Student: The target is an ASCH domain-containing protein from Fundicoccus ignavus: MADELAHLVLQGKKTGTSSGYELYFLPGETETVPQIGQIDIVLDGREQPVGVIQNIAITVLPFKEVSDEQARKEGEGDLSLDYWRRVHIEFFKPYYAEVNLEFSEETQVLYEEFKVIYPN

The starting binder is a nanobody of 122 residues: EVQLLESGGGEVQPGGSLRLSCAASGFIFSEHTMSWYRQAPGKQREWVSVIVGDTIRDYAESVKGRFTISRDNAKNTLYLQMSSLRAEDTAVYYCTSQEYRVFFRRGGRTYWGQGTLVTVKP

Co-folded model of the target and the binder:
Amino acid sequence: MADELAHLVLQGKKTGTSSGYELYFLPGETETVPQIGQIDIVLDGREQPVGVIQNIAITVLPFKEVSDEQARKEGEGDLSLDYWRRVHIEFFKPYYAEVNLEFSEETQVLYEEFKVIYPN
Amino acid sequence: EVQLLESGGGEVQPGGSLRLSCAASGFIFSEHTMSWYRQAPGKQREWVSVIVGDTIRDYAESVKGRFTISRDNAKNTLYLQMSSLRAEDTAVYYCTSQEYRVFFRRGGRTYWGQGTLVTVKP
């Protein structure tokens, strides 16, 4: 699975990712809100660095407003919004419950769009 | 606590060279991704260069071939060697340090220095 996701990123098929915006502001949270220009390391399934990506756009929007295009850029499944919504509800719901928050259609999503800068 | 202190800025003639340094403390330097950003007057801050680990380096198109990023892990210092400087390179240059943010695990903090001014005379 990690190898497959790394491959999608390196091929340019996955150029977007989503996270829970409110989670960055929880008490005790130290992670910096992602910004344009931010660098992430892509690891393969053996924890080896295989790529470097850089954020080129940041959008915060309600979960219900994530578009077909944004879902397609995440490169998951059949690339459909329906698939994207189902997987992300299953992913976010337990995370939000652990911190006594409710995940809903109104939940703010932080959507990062990125490009590969290495290898080029 | 994390501290990043840039130095080496100043005035230079077009075509000239300058070496920026960023002294780092308060974290395990070799475990951080280090970058340079710059902000020209009236413009948005822009990414200039990155070094990931010891070997992966990349540059904004506008500086490629003219700027070289490097790091000395024994001295906890990041460098930017700038050559063939142009008027459009005039900016405040910022050192940044990112805790490694692994794409599939997410997490980490980004730290910023105070900046050092580079002025390329017209």

How does it sit on the target?

Tutor: The prediction cannot place it with any confidence. Structures and outcomes here are all computed, with each verdict resting on a model's score for the interface rather than on an experiment. Residues are numbered sequentially along each chain, without an antibody scheme.

Student: The first round makes two swaps in the binder's CDR3 loop, G108H/R109K. What happens?

Tutor: Neither Gly108 nor Arg109 has a known partner in the start. The pair is predicted to diminish binding. The variant is also unplaced, so contacts cannot explain the drop, and the start remains our best so far, the incumbent.

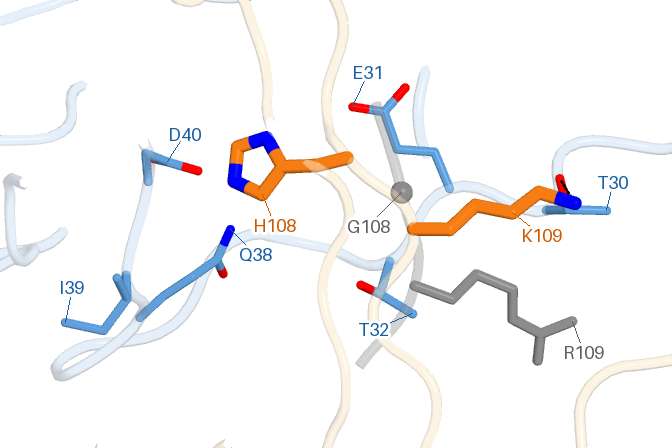
G108H/R109K near target Thr30, Glu31 and Thr32, with old side chains gray, new ones orange and target residues blue. Only one of the repeated predictions is pictured each time, with dashes for its possible hydrogen bonds; the text follows the consensus of the predictions, so the two can differ.

Student: What about R105G, in the same loop?

Tutor: Again there are no trustworthy contacts for the old residue. Removing the long, positive side chain leaves the score essentially unchanged. The pose is still uncertain, and the incumbent stays.

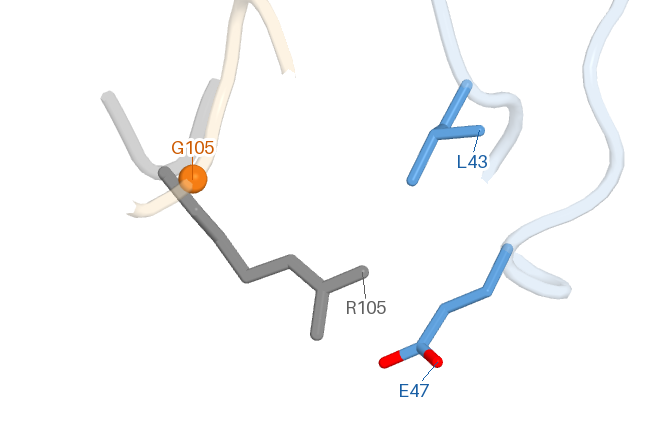
R105G beside target Leu43 and Glu47.

Student: And Y100I, also in CDR3?

Tutor: Tyr100 has no assignable partner. This swap is predicted to boost binding greatly and is carried forward. The nanobody now takes a definite pose, although its Ile100 only grazes target Ile41. So light a contact hardly explains the gain; perhaps the bulky tyrosine keeps the loop from settling against that target strand.

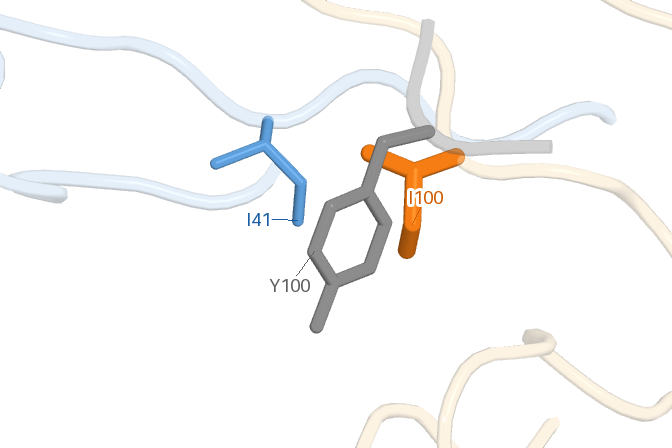
Y100I beside target Ile41.

Student: How does G107D/R109F compare with that incumbent?

Tutor: The backbone of binder Gly107 hydrogen-bonds to target Glu31, while binder Arg109 rests against target Thr30 and bonds to its backbone. The variant is far inferior by the score and loses its reliable pose. Aspartate may be repelled by Glu31, and a phenylalanine side chain cannot make arginine's hydrogen bond, but either swap could be responsible.

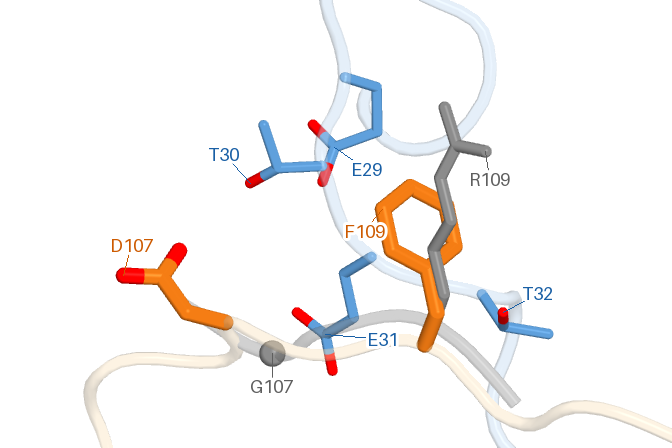
G107D/R109F along the target loop from Glu29 to Thr32.

Student: Next is V50M/Q98Y, in CDR2 and CDR3. What do those positions do?

Tutor: Both lie against target Ile39, in a strand. Binder Gln98 also hydrogen-bonds to that residue's backbone and touches target Gln38. Together the swaps are predicted to diminish binding sharply. No dependable pose remains, possibly because the larger side chains crowd the strand and disrupt the glutamine's bond.

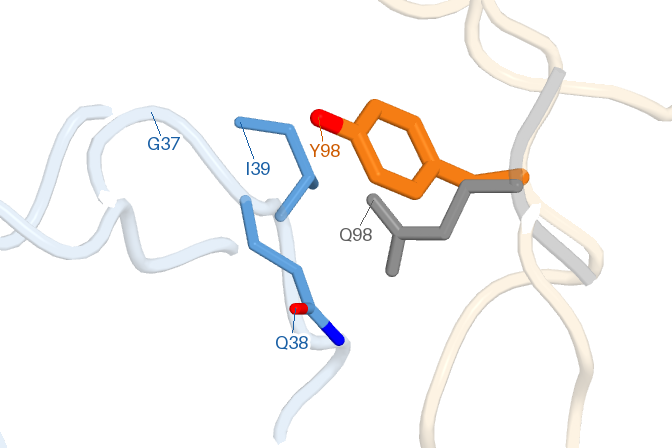
Q98Y beside target Gly37, Gln38 and Ile39.

Student: What does V102G/F104N do in CDR3?

Tutor: Binder Val102 contacts target Leu43, and binder Phe104 meets Leu5 in a target helix. By the score, this design is far inferior. It cannot be placed confidently either. Giving up nonpolar contact with the leucines is a plausible cause, though this round cannot say which loss matters.

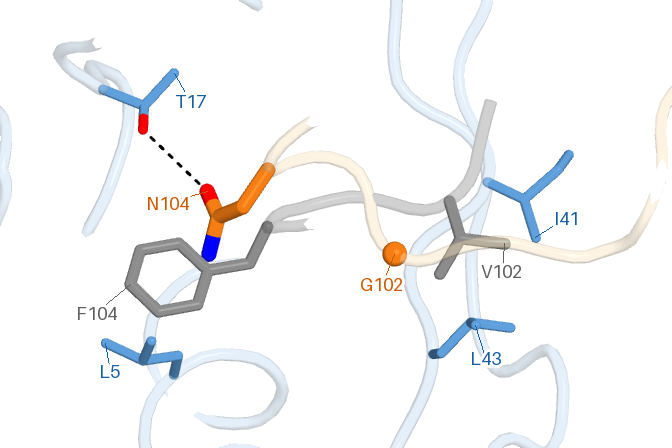
V102G/F104N near target Leu5, Thr17, Ile41 and Leu43.

Student: Then comes T33I/R57T, in CDR1 and CDR2.

Tutor: Binder Thr33 sits against target Ile39, while binder Arg57 has no lasting contact. The result is superior by the score, so both swaps join Y100I in the incumbent. Ile33 keeps the same partner, and Thr57 gains none. A wholly nonpolar side chain probably suits Ile39 better than threonine does, but an indirect effect from position 57 is also possible.

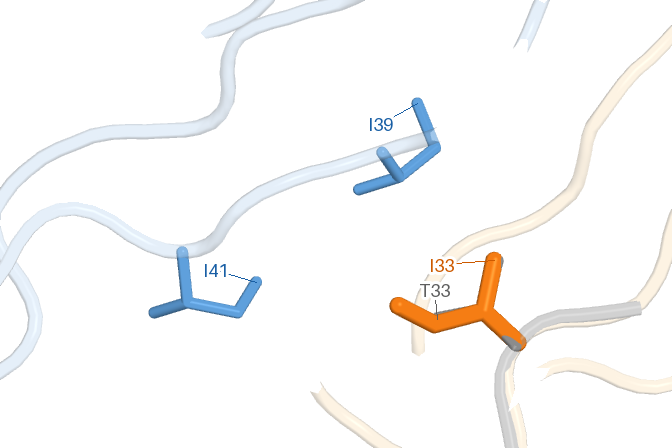
T33I beside target Ile39 and Ile41.

Student: Back in CDR3, how does F104G/R105E fare?

Tutor: In the incumbent, Phe104 touches target Leu5 and Lys14, and Arg105 forms a salt bridge with target Glu47. The pair is predicted to boost binding, and both swaps are kept. Neither new residue holds a steady contact, so the contacts do not explain the gain. Glycine might let the loop bend more comfortably. Since Phe104 is dispensable here, suspicion for the earlier V102G/F104N result shifts toward the loss of Val102.

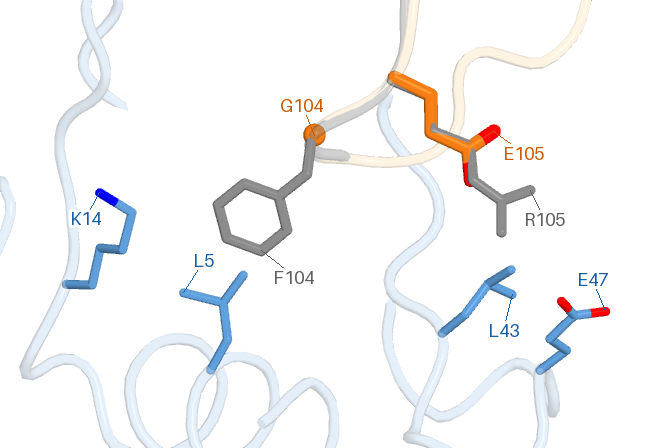
F104G/R105E near target Leu5, Lys14, Leu43 and Glu47.

Student: What about D58E/R106F, in CDR2 and CDR3?

Tutor: Binder Asp58 pairs with the charge of target Lys115 and touches target Ile117. Binder Arg106 makes salt bridges to target Glu29 and Glu31. The variant is far inferior by the score, and its pose shifts. Glu58 now meets target Tyr118, while Phe106 lies in a largely nonpolar target patch including Val9, Val42, Ile53 and Phe114. Binder Ile33, Tyr37 and Trp47 change partners too. The new contacts apparently fail to make up for the lost salt bridges and the displacement.

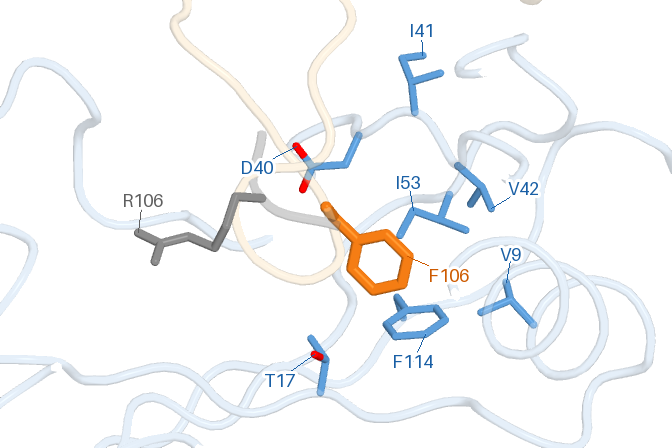
R106F, with the old binder laid onto the new pose, near target Val9, Val42, Ile53 and Phe114.

Student: And I33F/G107R, which enlarges a residue in both CDR1 and CDR3?

Tutor: Binder Ile33 leans on target Ile39, and binder Gly107 has its backbone bond to target Glu31. These swaps are predicted to diminish binding greatly. Phe33 reaches target Ile41 as well as Ile39, while binder Ile100 loses touch with Ile41. Arg107 merely brushes Glu31, without the bond. Backbone fit may matter more than complementary charge at 107, although the ring at 33 could also contribute.

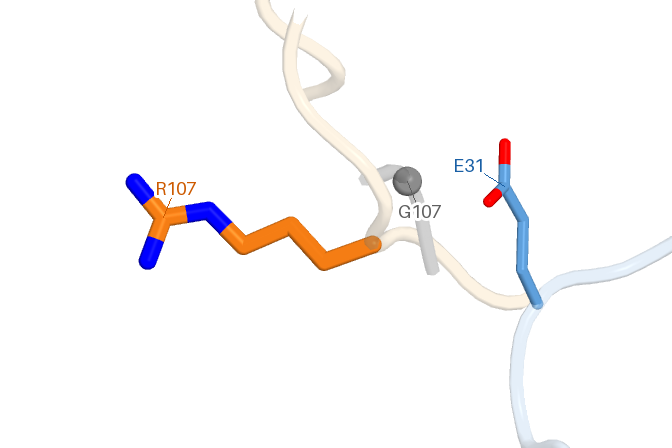
G107R beside target Glu31.

Student: R101G is a single swap in CDR3. What does that arginine touch?

Tutor: It forms salt bridges with target Glu31, Asp40 and Glu112, and its backbone hydrogen-bonds to that of target Ile41. Glycine is inferior by the score. The backbone bond survives, but the salt bridges vanish, and binder Phe103 trades contact with target Asp40 for Leu5. This acidic cluster seems to favor a long, positive side chain.

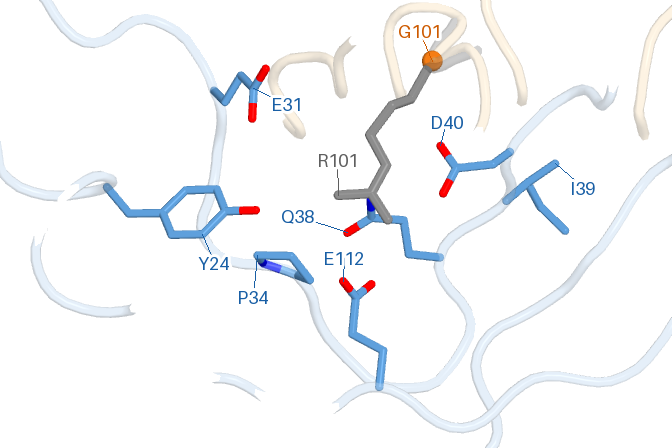
R101G among target Glu31, Asp40 and Glu112.

Student: How does D58N/V102G turn out?

Tutor: Binder Asp58 has its salt bridge to target Lys115, and binder Val102 covers target Leu43. The combination is predicted to diminish binding severely, and the pose becomes uncertain. Asparagine lacks the charge, and glycine lacks the nonpolar side chain. Both designs containing V102G lose their pose, which suggests the valine matters, though neither isolates it.

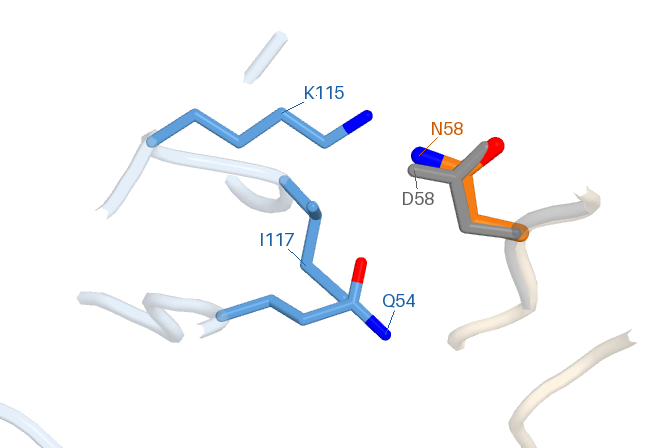
D58N, with the variant laid onto the earlier design's pose, near target Gln54, Lys115 and Ile117.

Student: What happens with G108K alone?

Tutor: Binder Gly108 makes a hydrogen bond with target Thr32, backbone to backbone. With lysine there, the design is far inferior by the score. The bond is gone, and Lys108 only skims target Glu31 and Thr32. Glycine probably allows a close approach or a backbone shape that a larger residue makes difficult.

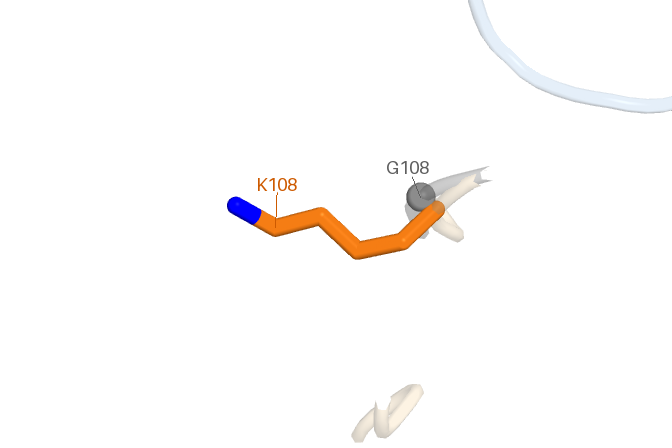
G108K, with no target residue near enough to be drawn.

Student: Next is I56V/R106V, in CDR2 and CDR3.

Tutor: Binder Ile56 rests on target Tyr118, and binder Arg106 bridges to target Glu29 and Glu31. This pair is predicted to diminish binding. Val56 touches both Ile117 and Tyr118 on the target. Val106 still contacts Glu31 but cannot pair with its charge, and binder Arg109 loses its bond to target Thr30. The missing positive charge is a reasonable suspect, though position 56 may share the blame.

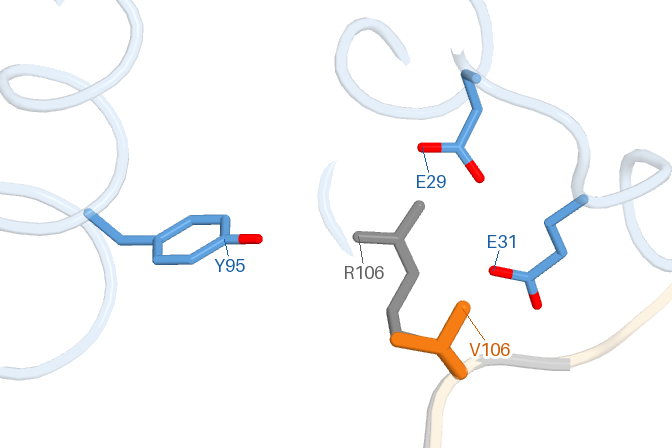
R106V near target Glu29, Glu31 and Tyr95.

Student: And the same CDR2 swap in I56V/G107S?

Tutor: The incumbent again has Ile56 on target Tyr118 and Gly107 bonded to target Glu31. The score ranks this variant as inferior. Ser107 keeps the backbone bond and Val56 again adds target Ile117, while binder Phe103 gains target Leu5 and binder Ile100 loses target Ile41. Those changes offer no clear explanation. Valine may fill its space less well, or serine may strain the loop.

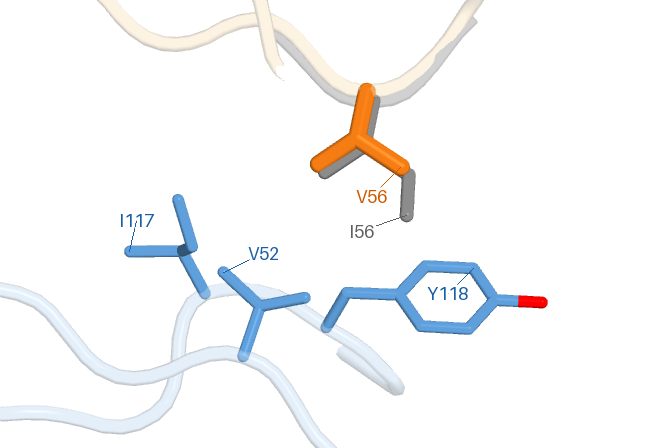
I56V near target Val52, Ile117 and Tyr118.

Student: What about E105R/R106K in CDR3?

Tutor: Binder Glu105 has no regular partner, while binder Arg106 pairs with target Glu29 and Glu31. The swaps are predicted to boost binding, giving a new incumbent. Arg105 regains its salt bridge to target Glu47, and Lys106 keeps the one to Glu29 while still touching Glu31. Binder Phe103 picks up target Leu5, though binder Ile100 loses its contact and Arg109 its hydrogen bond. Restoring a positive charge near Glu47 probably helps, but the two swaps are not separated.

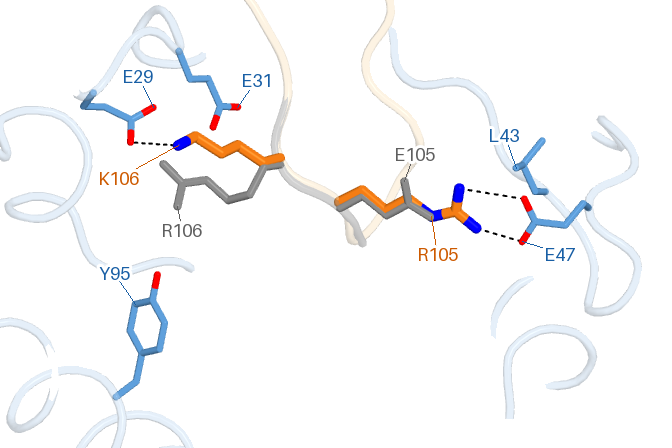
E105R/R106K near target Glu29, Glu31 and Glu47.

Student: How does R105N/G108S compare with it?

Tutor: Binder Arg105 has that bridge to target Glu47, and binder Gly108 its backbone bond to target Thr32. The variant comes out far inferior by the score. Asn105 finds no stable partner, while Ser108 preserves the bond. The lost bridge may contribute, but earlier designs tolerate glycine or glutamate at 105, whereas every design replacing Gly108 falls behind. That hints at a cost from even a small side chain at 108.

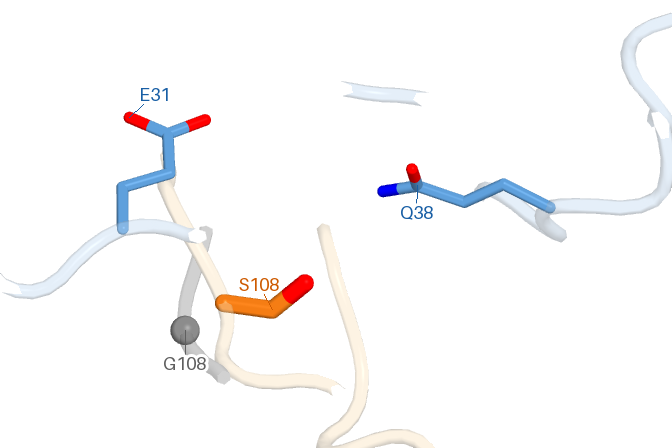
G108S near target Glu31 and Gln38.

Student: Which design is best overall?

Tutor: The incumbent left by E105R/R106K, whose sequence is: EVQLLESGGGEVQPGGSLRLSCAASGFIFSEHIMSWYRQAPGKQREWVSVIVGDTITDYAESVKGRFTISRDNAKNTLYLQMSSLRAEDTAVYYCTSQEIRVFGRKGGRTYWGQGTLVTVKP

It differs from the start by T33I/R57T/Y100I/F104G/R106K, since position 105 is back to arginine. It is far superior to the start by the score, and its interface is predicted with confidence.

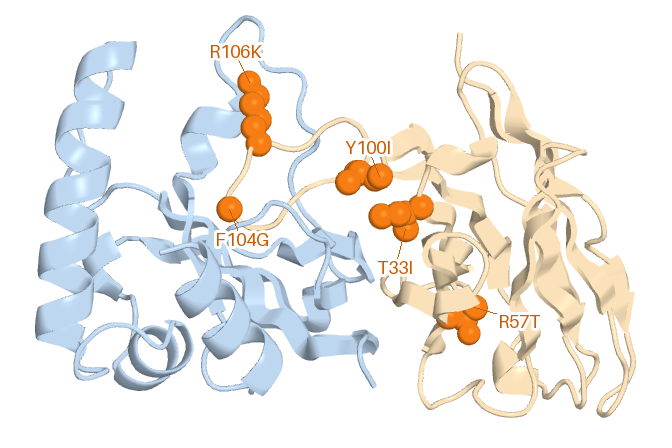
The whole final complex, with the target pale blue, the binder pale orange and side chains that differ from the start as orange spheres.

Student: So what does this target want from a binder?

Tutor: The predictions favor a CDR3 lying along the target strand around Ile41, held by backbone bonds from binder Arg101 and Phe103. Phe103, though never varied, occupies a broad target patch including Leu5, Val9, Val42, Ile53 and Phe114. Moderately sized nonpolar side chains do the neighboring work: binder Ile33, Val50 and Val52 gather around target Ile39, whose backbone bonds to binder Gln98, and binder Val102 covers target Leu43. Isoleucine is strongly favored over tyrosine at binder position 100 despite little direct contact, and 104 needs no ring.

They also favor matching charges: binder Arg101 at target Glu31, Asp40 and Glu112, a positive residue at 106 for target Glu29, and binder Asp58 opposite target Lys115. Binder Arg105 near target Glu47 looks useful but less essential.

Beside target Glu31 and Thr32, the modelled preference is for glycine at binder 107 and especially 108. The changes to avoid, by these predictions, are adding side chains there, crowding target Ile39, and stripping away binder Val102 or the charges at 58, 101 and 106. Much of this rests on paired swaps, so the evidence is cleanest at binder positions 100, 101 and 108.